# Mutating a helical minibinder against a Myb/SANT-like domain

The starting design was a 63-residue minibinder that laid its second and third helices against a Myb/SANT-like domain-containing protein from Solanoideae. All structures and outcomes here came from computational modelling, and none was measured.

Target: MTRKAKEFTSRDLNVQENSVCVWTNTMDDTLVDAYCHEDALGHRVGGIFTTHAMDNILKELQFKFPDKVINKEKIHNQMKIIKRQFTKYYDTFHQSGMSGFAWDPITHKWDAEPEVWDQLIQAKPQAAELKNKSFRNYEKLVMLYGNDRATEKHVETGSDMLKRECS

Starting design: SPTLAELLANPENRKLYEESRDGLLDFSDDEAEEAGIDPAGEPTEEDKVAFLLRLIRAREARQ

The predicted pose of the binder on its target:
């Protein structure tokens, strides 16, 4: 969300539990990393993070960002936003008939021959804005949520290879 | 299918449910989104049953 700087810099406003928590890129990175860490520790059953995992994630965010009002509801809402954006990006490149895309782990972008891009954009005009765009924390989000996207019934792709490498 | 009370009568299922409770809202929101409907915001008893069945199946499927 973009807005003018300085219009909302007062830190002395009364804190409302559900009012405003502006998530920065650094906070998003910390959140995704914390989820990955808890997943690696096995604090996730059936894709669902345990209460213990959420306690640990909350403690880490509150410790690192003590000037922010952070609770489990705000964490849930922000991760839902990130997952929704990730799913939209992920599904664009993993639909049936969209072969010919390769993930570049150095530039963090999907790449393909111009003709493959033209075909995608004809089918999905909104994909034009994804050309030459990276997605923040993409490889980590593939690790967290890529298996659930198997409901899309895709053959192995570059994304499947990323899941094996992001451990 | 089974009721929540029937599932929770098993102590192992009850423990699994309580240890994973913080994930229930995320689960119900994800299920609604996959079905193309707006999330209800508050999980129903049917949502809780589906949630616990997911946990039970995941436990049984581990190696």
């Amino acid at each position: 969300m973009t807005r003018k700087a300085k219009e909302f810099t007062s830190r002395d406003l009364n804190v409302q539990e559900n009012s405003v928590c502006v998530w920065t890129n650094t906070m998003d990175d910390t959140l995704v990393d914390a989820y990955c860490h808890e997943d690696a520790l096995g604090h996730r059953v059936g894709g669902i993070f345990t209460t213990h995992a959420m306690d640990n994630i909350l403690k880490e965010l509150q410790f690192k960002f003590p000037d922010k009002v952070i609770n489990k509801e705000k964490i849930h809402n922000q991760m839902k936003i990130i997952k929704r954006q990730f799913t939209k990006y992920y599904d664009t490149f993993h639909q049936s008939g969209m072969s010919g895309f390769a993930w570049d782990p150095i530039t963090h972008k999907w790449d393909a021959e111009p003709e493959v891009w033209d075909q995608l954009i004809q089918a999905k005009p909104q994909a034009a804005e994804l050309k030459n765009k990276s997605f923040r924390n993409y490889e980590k989000l593939v690790m967290l949520y890529g298996n659930d996207r198997a409901t899309e019934k895709h053959v192995e792709t570059g994304s499947d290879m990323l899941k094996r490498e992001c451990s | 299918s089974p009721t929540l009370a029937e599932l929770l009568a098993n102590p192992e299922n009850r423990k699994l449910y309580e240890e994973s409770r913080d994930g229930l809202l995320d689960f119900s929101d994800d299920e609604a989104e996959e079905a193309g409907i707006d999330p209800a915001g508050e999980p129903t008893e049917e949502d809780k049953v589906a949630f616990l069945l997911r946990l039970i199946r995941a436990r049984e499927a581990r190696q």

Helix 2 presented an acidic stripe to a largely basic surface. Binder D22, D29, D30 and E33 formed salt bridges with target K72, K80, K83 and R84, respectively, while D26 hydrogen-bonded to target H76 and E19 to the backbone of target T51. From helix 3, F51, L55 and A58 covered V45 and I48 of a target loop. Each mutant was compared with the incumbent, the best design up to that point.

## 1. L16M/E19R/F27I

Once L16M/E19R/F27I was adopted, the binder was predicted to bind far more loosely. The model could no longer place it reliably. L16 and F27 had only grazed target V45 and I48. E19 had bonded through its backbone, which arginine retains, so the charge reversal near a basic surface may have mattered.

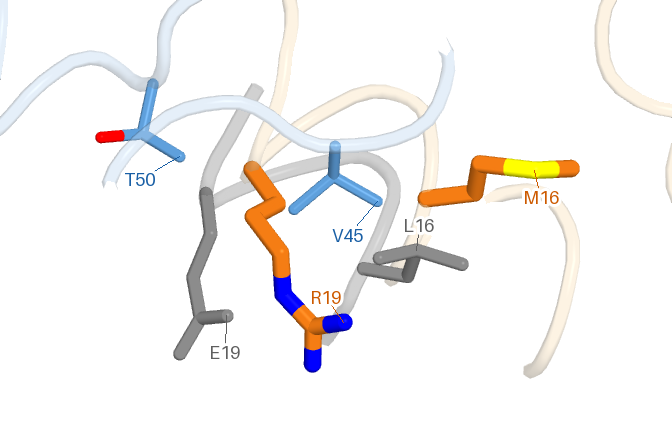
E19R and L16M near target V45 and T50, with old side chains gray, new ones orange and target residues blue. The close-ups each come from a single predicted structure, whose polar contacts are dashed; the text goes by what most predictions agree on, which may be fewer bonds.

## 2. S20Y/D29S/A35D

Under S20Y/D29S/A35D, predicted binding was worse, with no dependable pose. Tyrosine added bulk where S20 had skimmed target residues 48–51, and serine gave up the charge that paired with target K80. Binder A35 had no consistent contact. No single mutation could be blamed.

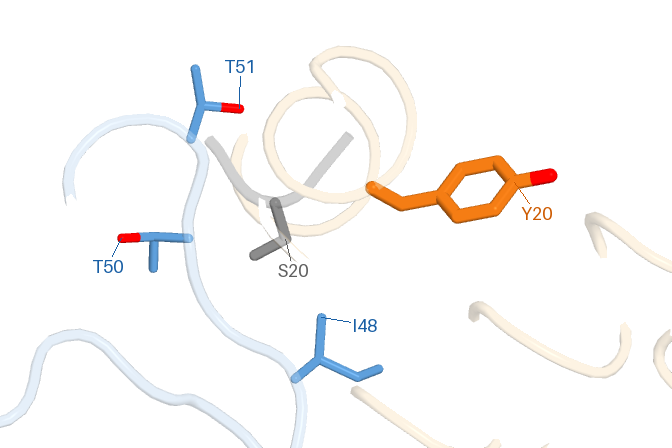
S20Y, overlaid on the earlier pose, near target I48, T50 and T51.

## 3. E18H/G23L/D29T

If E18H/G23L/D29T was made, binding was expected to be far poorer. The docking became uncertain. E18 had been marginal, and D29 had paired with target K80. G23 lay just against target I48 and F49, where leucine may not have had room.

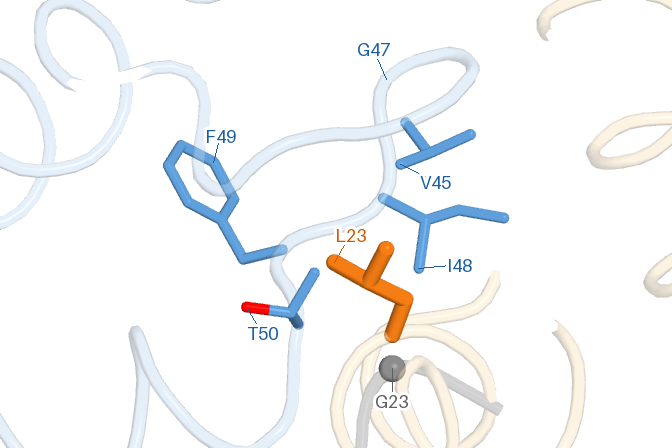
G23L, overlaid on the earlier pose, beside target V45, I48 and F49.

## 4. D26N

With the binder carrying D26N, its predicted affinity fell. D26 had packed against target H76 and hydrogen-bonded to it, whereas the mutant had no convincing placement. Asparagine is nearly the same shape, so I infer that the carboxylate mattered, for its charge or as a hydrogen-bond acceptor.

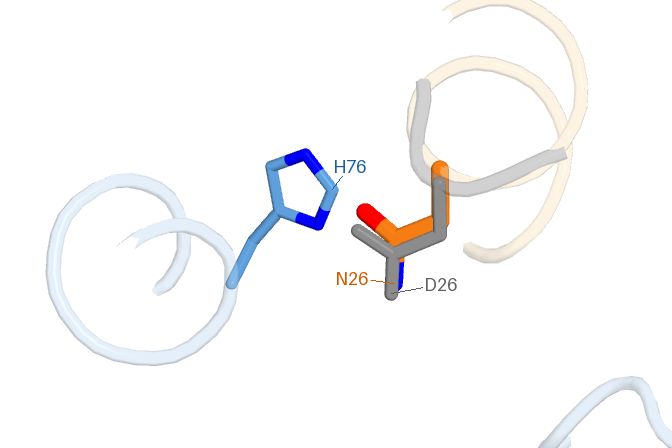
D26N beside target H76.

## 5. S20F/R21F/D38E

Once S20F/R21F/D38E was in place, modelled binding was far looser, and the binder's position was unresolved. Two aromatic rings replaced residues that had only brushed the target around T51, while D38, in a binder loop, had no steady partner. Those slight contacts did not explain the loss.

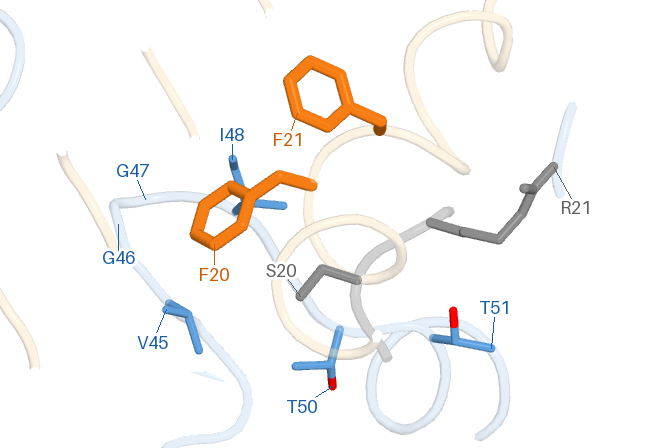
S20F and R21F, overlaid on the earlier pose, near target V45, I48, T50 and T51.

## 6. S20F

Under S20F alone, predicted binding was worse, though less so than in the triple mutant. Phenylalanine might seem suited to the target's hydrophobic I48 and F49, which serine had scarcely reached, but in this background it yielded no trustworthy complex.

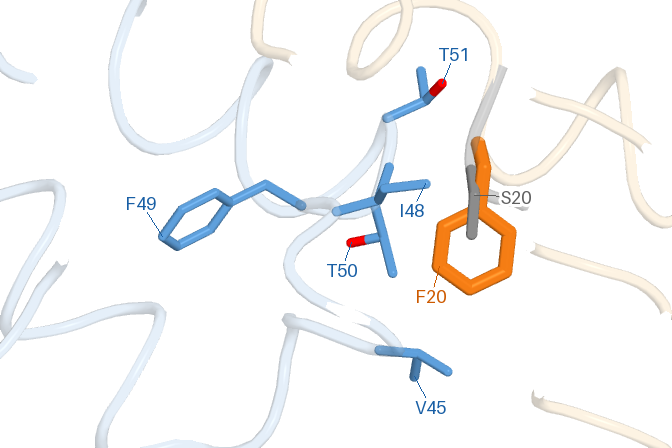
S20F near target V45, I48, F49, T50 and T51.

## 7. E19K/D22S/E33H

With E19K/D22S/E33H, binding was expected to be far poorer, and no clear pose emerged. Three acids disappeared together, including the partners of target K72 and R84. D22 had also packed on target T51 and M54. Lost charge complementarity is a plausible cause.

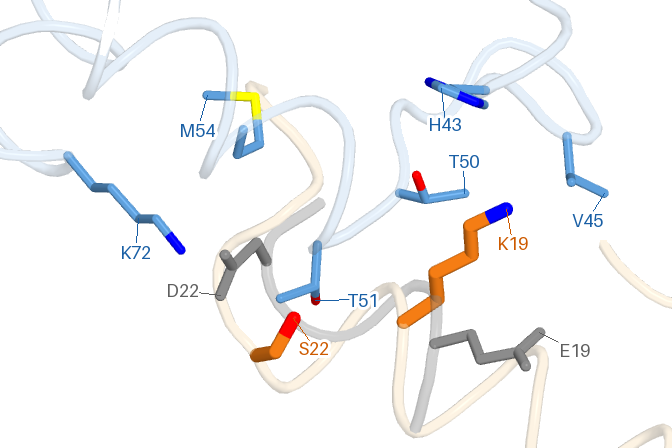
D22S and E19K, overlaid on the earlier pose, near target T51, M54 and K72.

## 8. E18V/D22Y/F27L

When the binder carried E18V/D22Y/F27L, its computed affinity fell sharply. It found no reliable seat. E18 and F27 had made only glancing contacts, so I suspect D22Y, which put a bulky neutral ring where a short acid had paired with target K72.

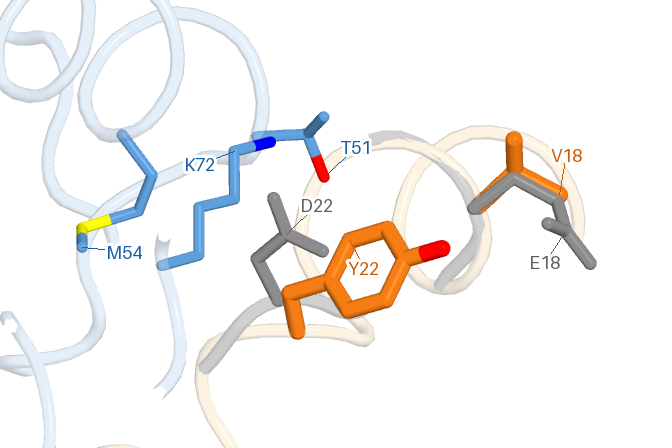
D22Y and E18V, overlaid on the earlier pose, near target T51, M54 and K72.

## 9. D29N

Once D29N was adopted, the binder was predicted to bind more tightly, and this became the incumbent. The salt bridge to target K80 gave way to packing against the same lysine, so that charge pair was apparently dispensable. The contacts did not show why the amide was preferable.

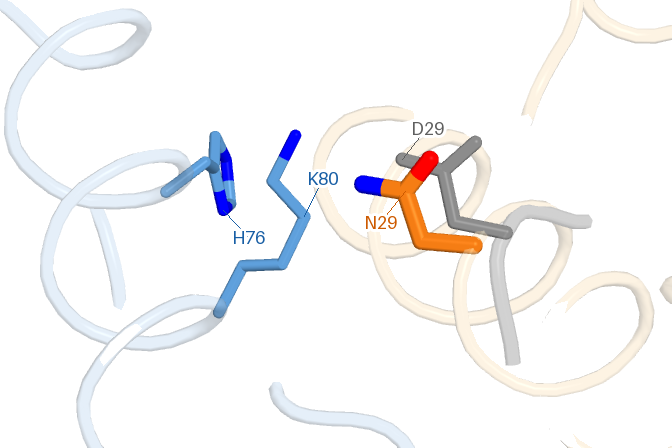
D29N near target H76 and K80.

## 10. L25P

Under L25P, predicted binding was far worse than the incumbent's, with no credible docking. L25 had no stable target contact to lose. Proline lacks a backbone NH and may have disturbed helix 2 in this sequence, between the interface residues D22 and D26.

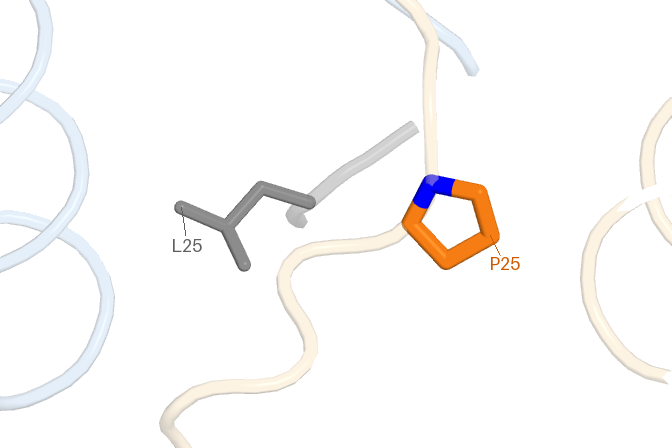
L25P, overlaid on the earlier pose, with no target residue near enough to draw.

## 11. E18Q/D22V/D26H

If E18Q/D22V/D26H was introduced, binding was expected to be far poorer. The model settled on no arrangement. Besides the peripheral E18, the mutant lost both aspartates facing target K72 and H76, and the result agreed with the earlier sensitivity of D26.

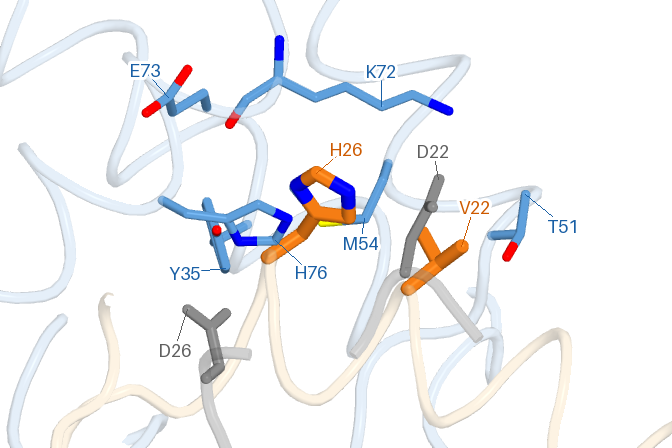
D22V and D26H, overlaid on the earlier pose, near target Y35, M54, K72 and H76.

## 12. D22E/D30K/R54K

With D22E/D30K/R54K, predicted affinity dropped steeply, and the pose became doubtful. Glutamate lengthened the acid at position 22, and D30K set a positive charge opposite target K83. Binder R54 had hydrogen-bonded to the backbone of target G46. Charge repulsion is an appealing explanation, but any of the three could have contributed.

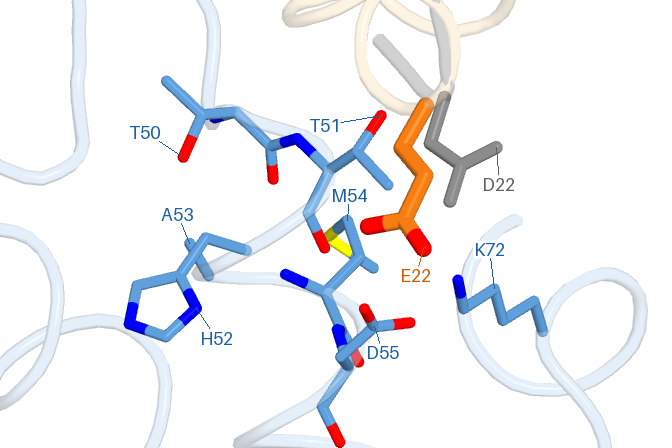
D22E, overlaid on the earlier pose, near target T51, M54, D55 and K72.

## 13. S20F/R21E/R59K

Once S20F/R21E/R59K was added, modelled binding was tighter, and this mutant took over as incumbent. F20 packed against target V45, I48, F49 and T50, where serine had made only faint contact. E21 gained a backbone hydrogen bond to target T51, and position 59 stayed out of the interface.

S20F alone had been unfavorable in the starting design. Its hydrophobic packing therefore seemed to depend on context, perhaps on N29 or on the charge reversal next door.

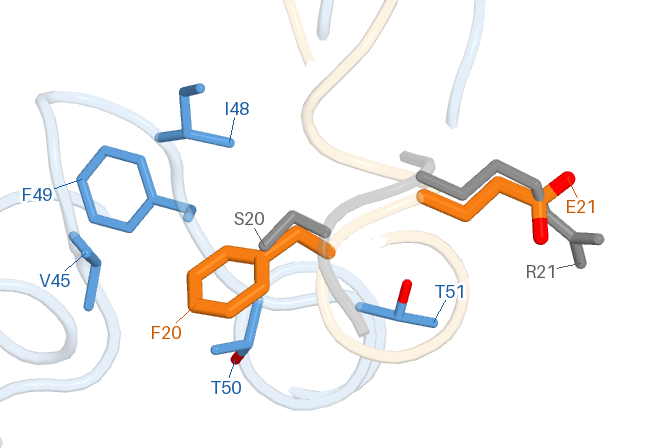
S20F and R21E beside target V45, I48, F49, T50 and T51.

## 14. L25F/E34S/F51L

Under L25F/E34S/F51L, predicted binding was worse. L25 had by now come to pack on target H76, and F25 kept that contact while adding a backbone hydrogen bond to target K80. S34 removed an acid near target E152 but found no partner, and the smaller L51 still met target I48. The pose shifted, bringing D26 against target Y35. These contacts did not readily explain the decline.

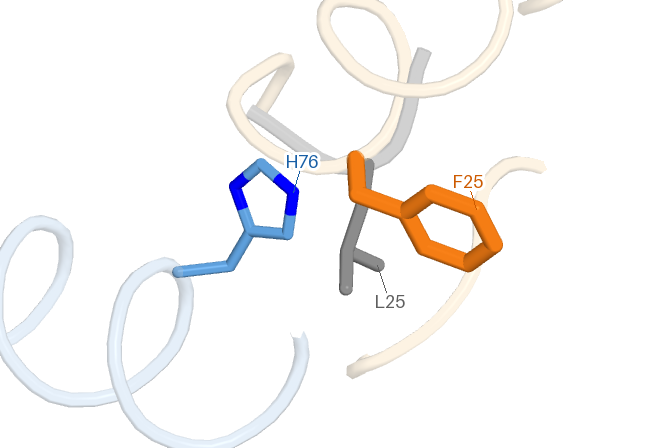
L25F beside target H76.

## 15. E19D/N29S/E33D

With E19D/N29S/E33D, binding was expected to be far poorer, and the binder could not be placed with any certainty. The mutations conserved charge but shortened side chains at positions that had met target T51, K80 and R84. Reach or helix stability may have suffered, since aspartate favors helices less than glutamate does.

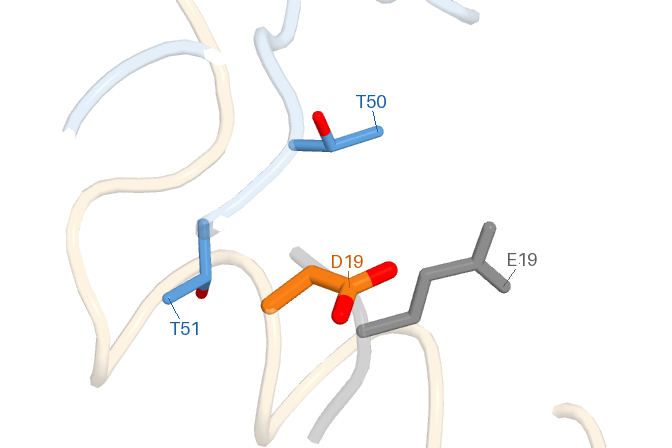
E19D, overlaid on the earlier pose, near target T50 and T51.

## 16. L25P/E34R/P39E

When the binder carried L25P/E34R/P39E, its predicted affinity rose greatly, making it the incumbent. E34 had sat near the like charge of target E152, whereas R34 packed against that residue and formed a salt bridge. P25 kept leucine's contact with target H76. In the binder loop, P39 had packed on target K80, while E39 only grazed target K4.

Turning repulsion into attraction is the likeliest explanation, although E34R was never tested alone. Proline 25, so costly earlier, was evidently accommodated in this setting.

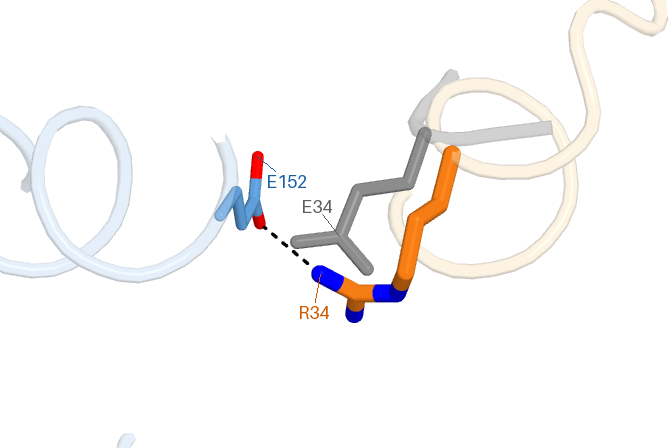
E34R beside target E152.

## 17. E33T

Once E33T was made, the binder was predicted to bind about as before, and the incumbent stayed. A hydrogen bond replaced the salt bridge to target R84, suggesting that a neutral polar partner sufficed here.

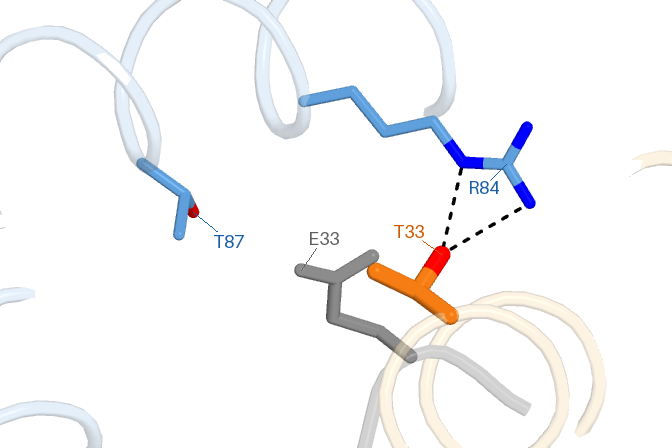
E33T near target R84 and T87.

## What the target wants from a binder

The best design was mutant 16, carrying S20F/R21E/L25P/D29N/E34R/P39E/R59K. It had a confidently modelled interface and was predicted to bind far better than the start.

Final design: SPTLAELLANPENRKLYEEFEDGLPDFSNDEAERAGIDEAGEPTEEDKVAFLLRLIRAKEARQ

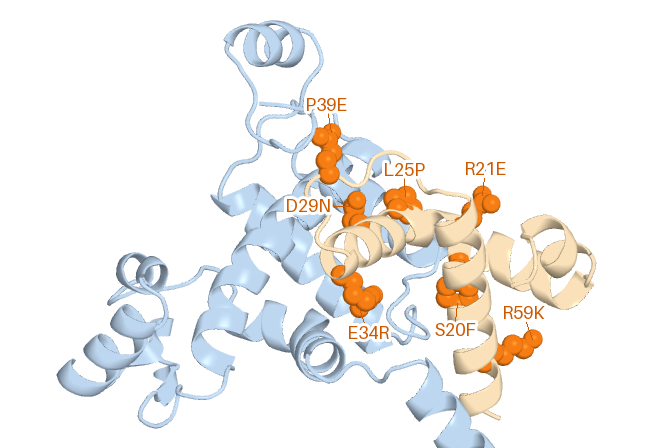
The final complex, with the target pale blue, the binder pale orange and side chains that differ from the start as orange spheres.

The predictions favored a helix 2 matched to the local charge. Aspartate at binder position 26, hydrogen-bonding to target H76 and Y35, had direct support. D22 against target K72 and D30 against K83 also looked worth keeping, though they were only changed in combinations. Acids were not needed throughout: asparagine was preferred at 29, against target K80, and glutamate or threonine served at 33, against R84. Position 34, facing target E152, appeared to want a positive side chain.

The target loop around I48 was best covered by hydrophobic side chains, from binder F20, F27, F51 and L55, while E19 and E21 made backbone hydrogen bonds to neighboring target T51.

The predictions argued against stripping the central acids and, less certainly, against bulk at position 23 or a positive charge at 30. F20 and P25 each lowered predicted binding alone and appeared in the best design only with other changes, so neither should be transplanted without its context.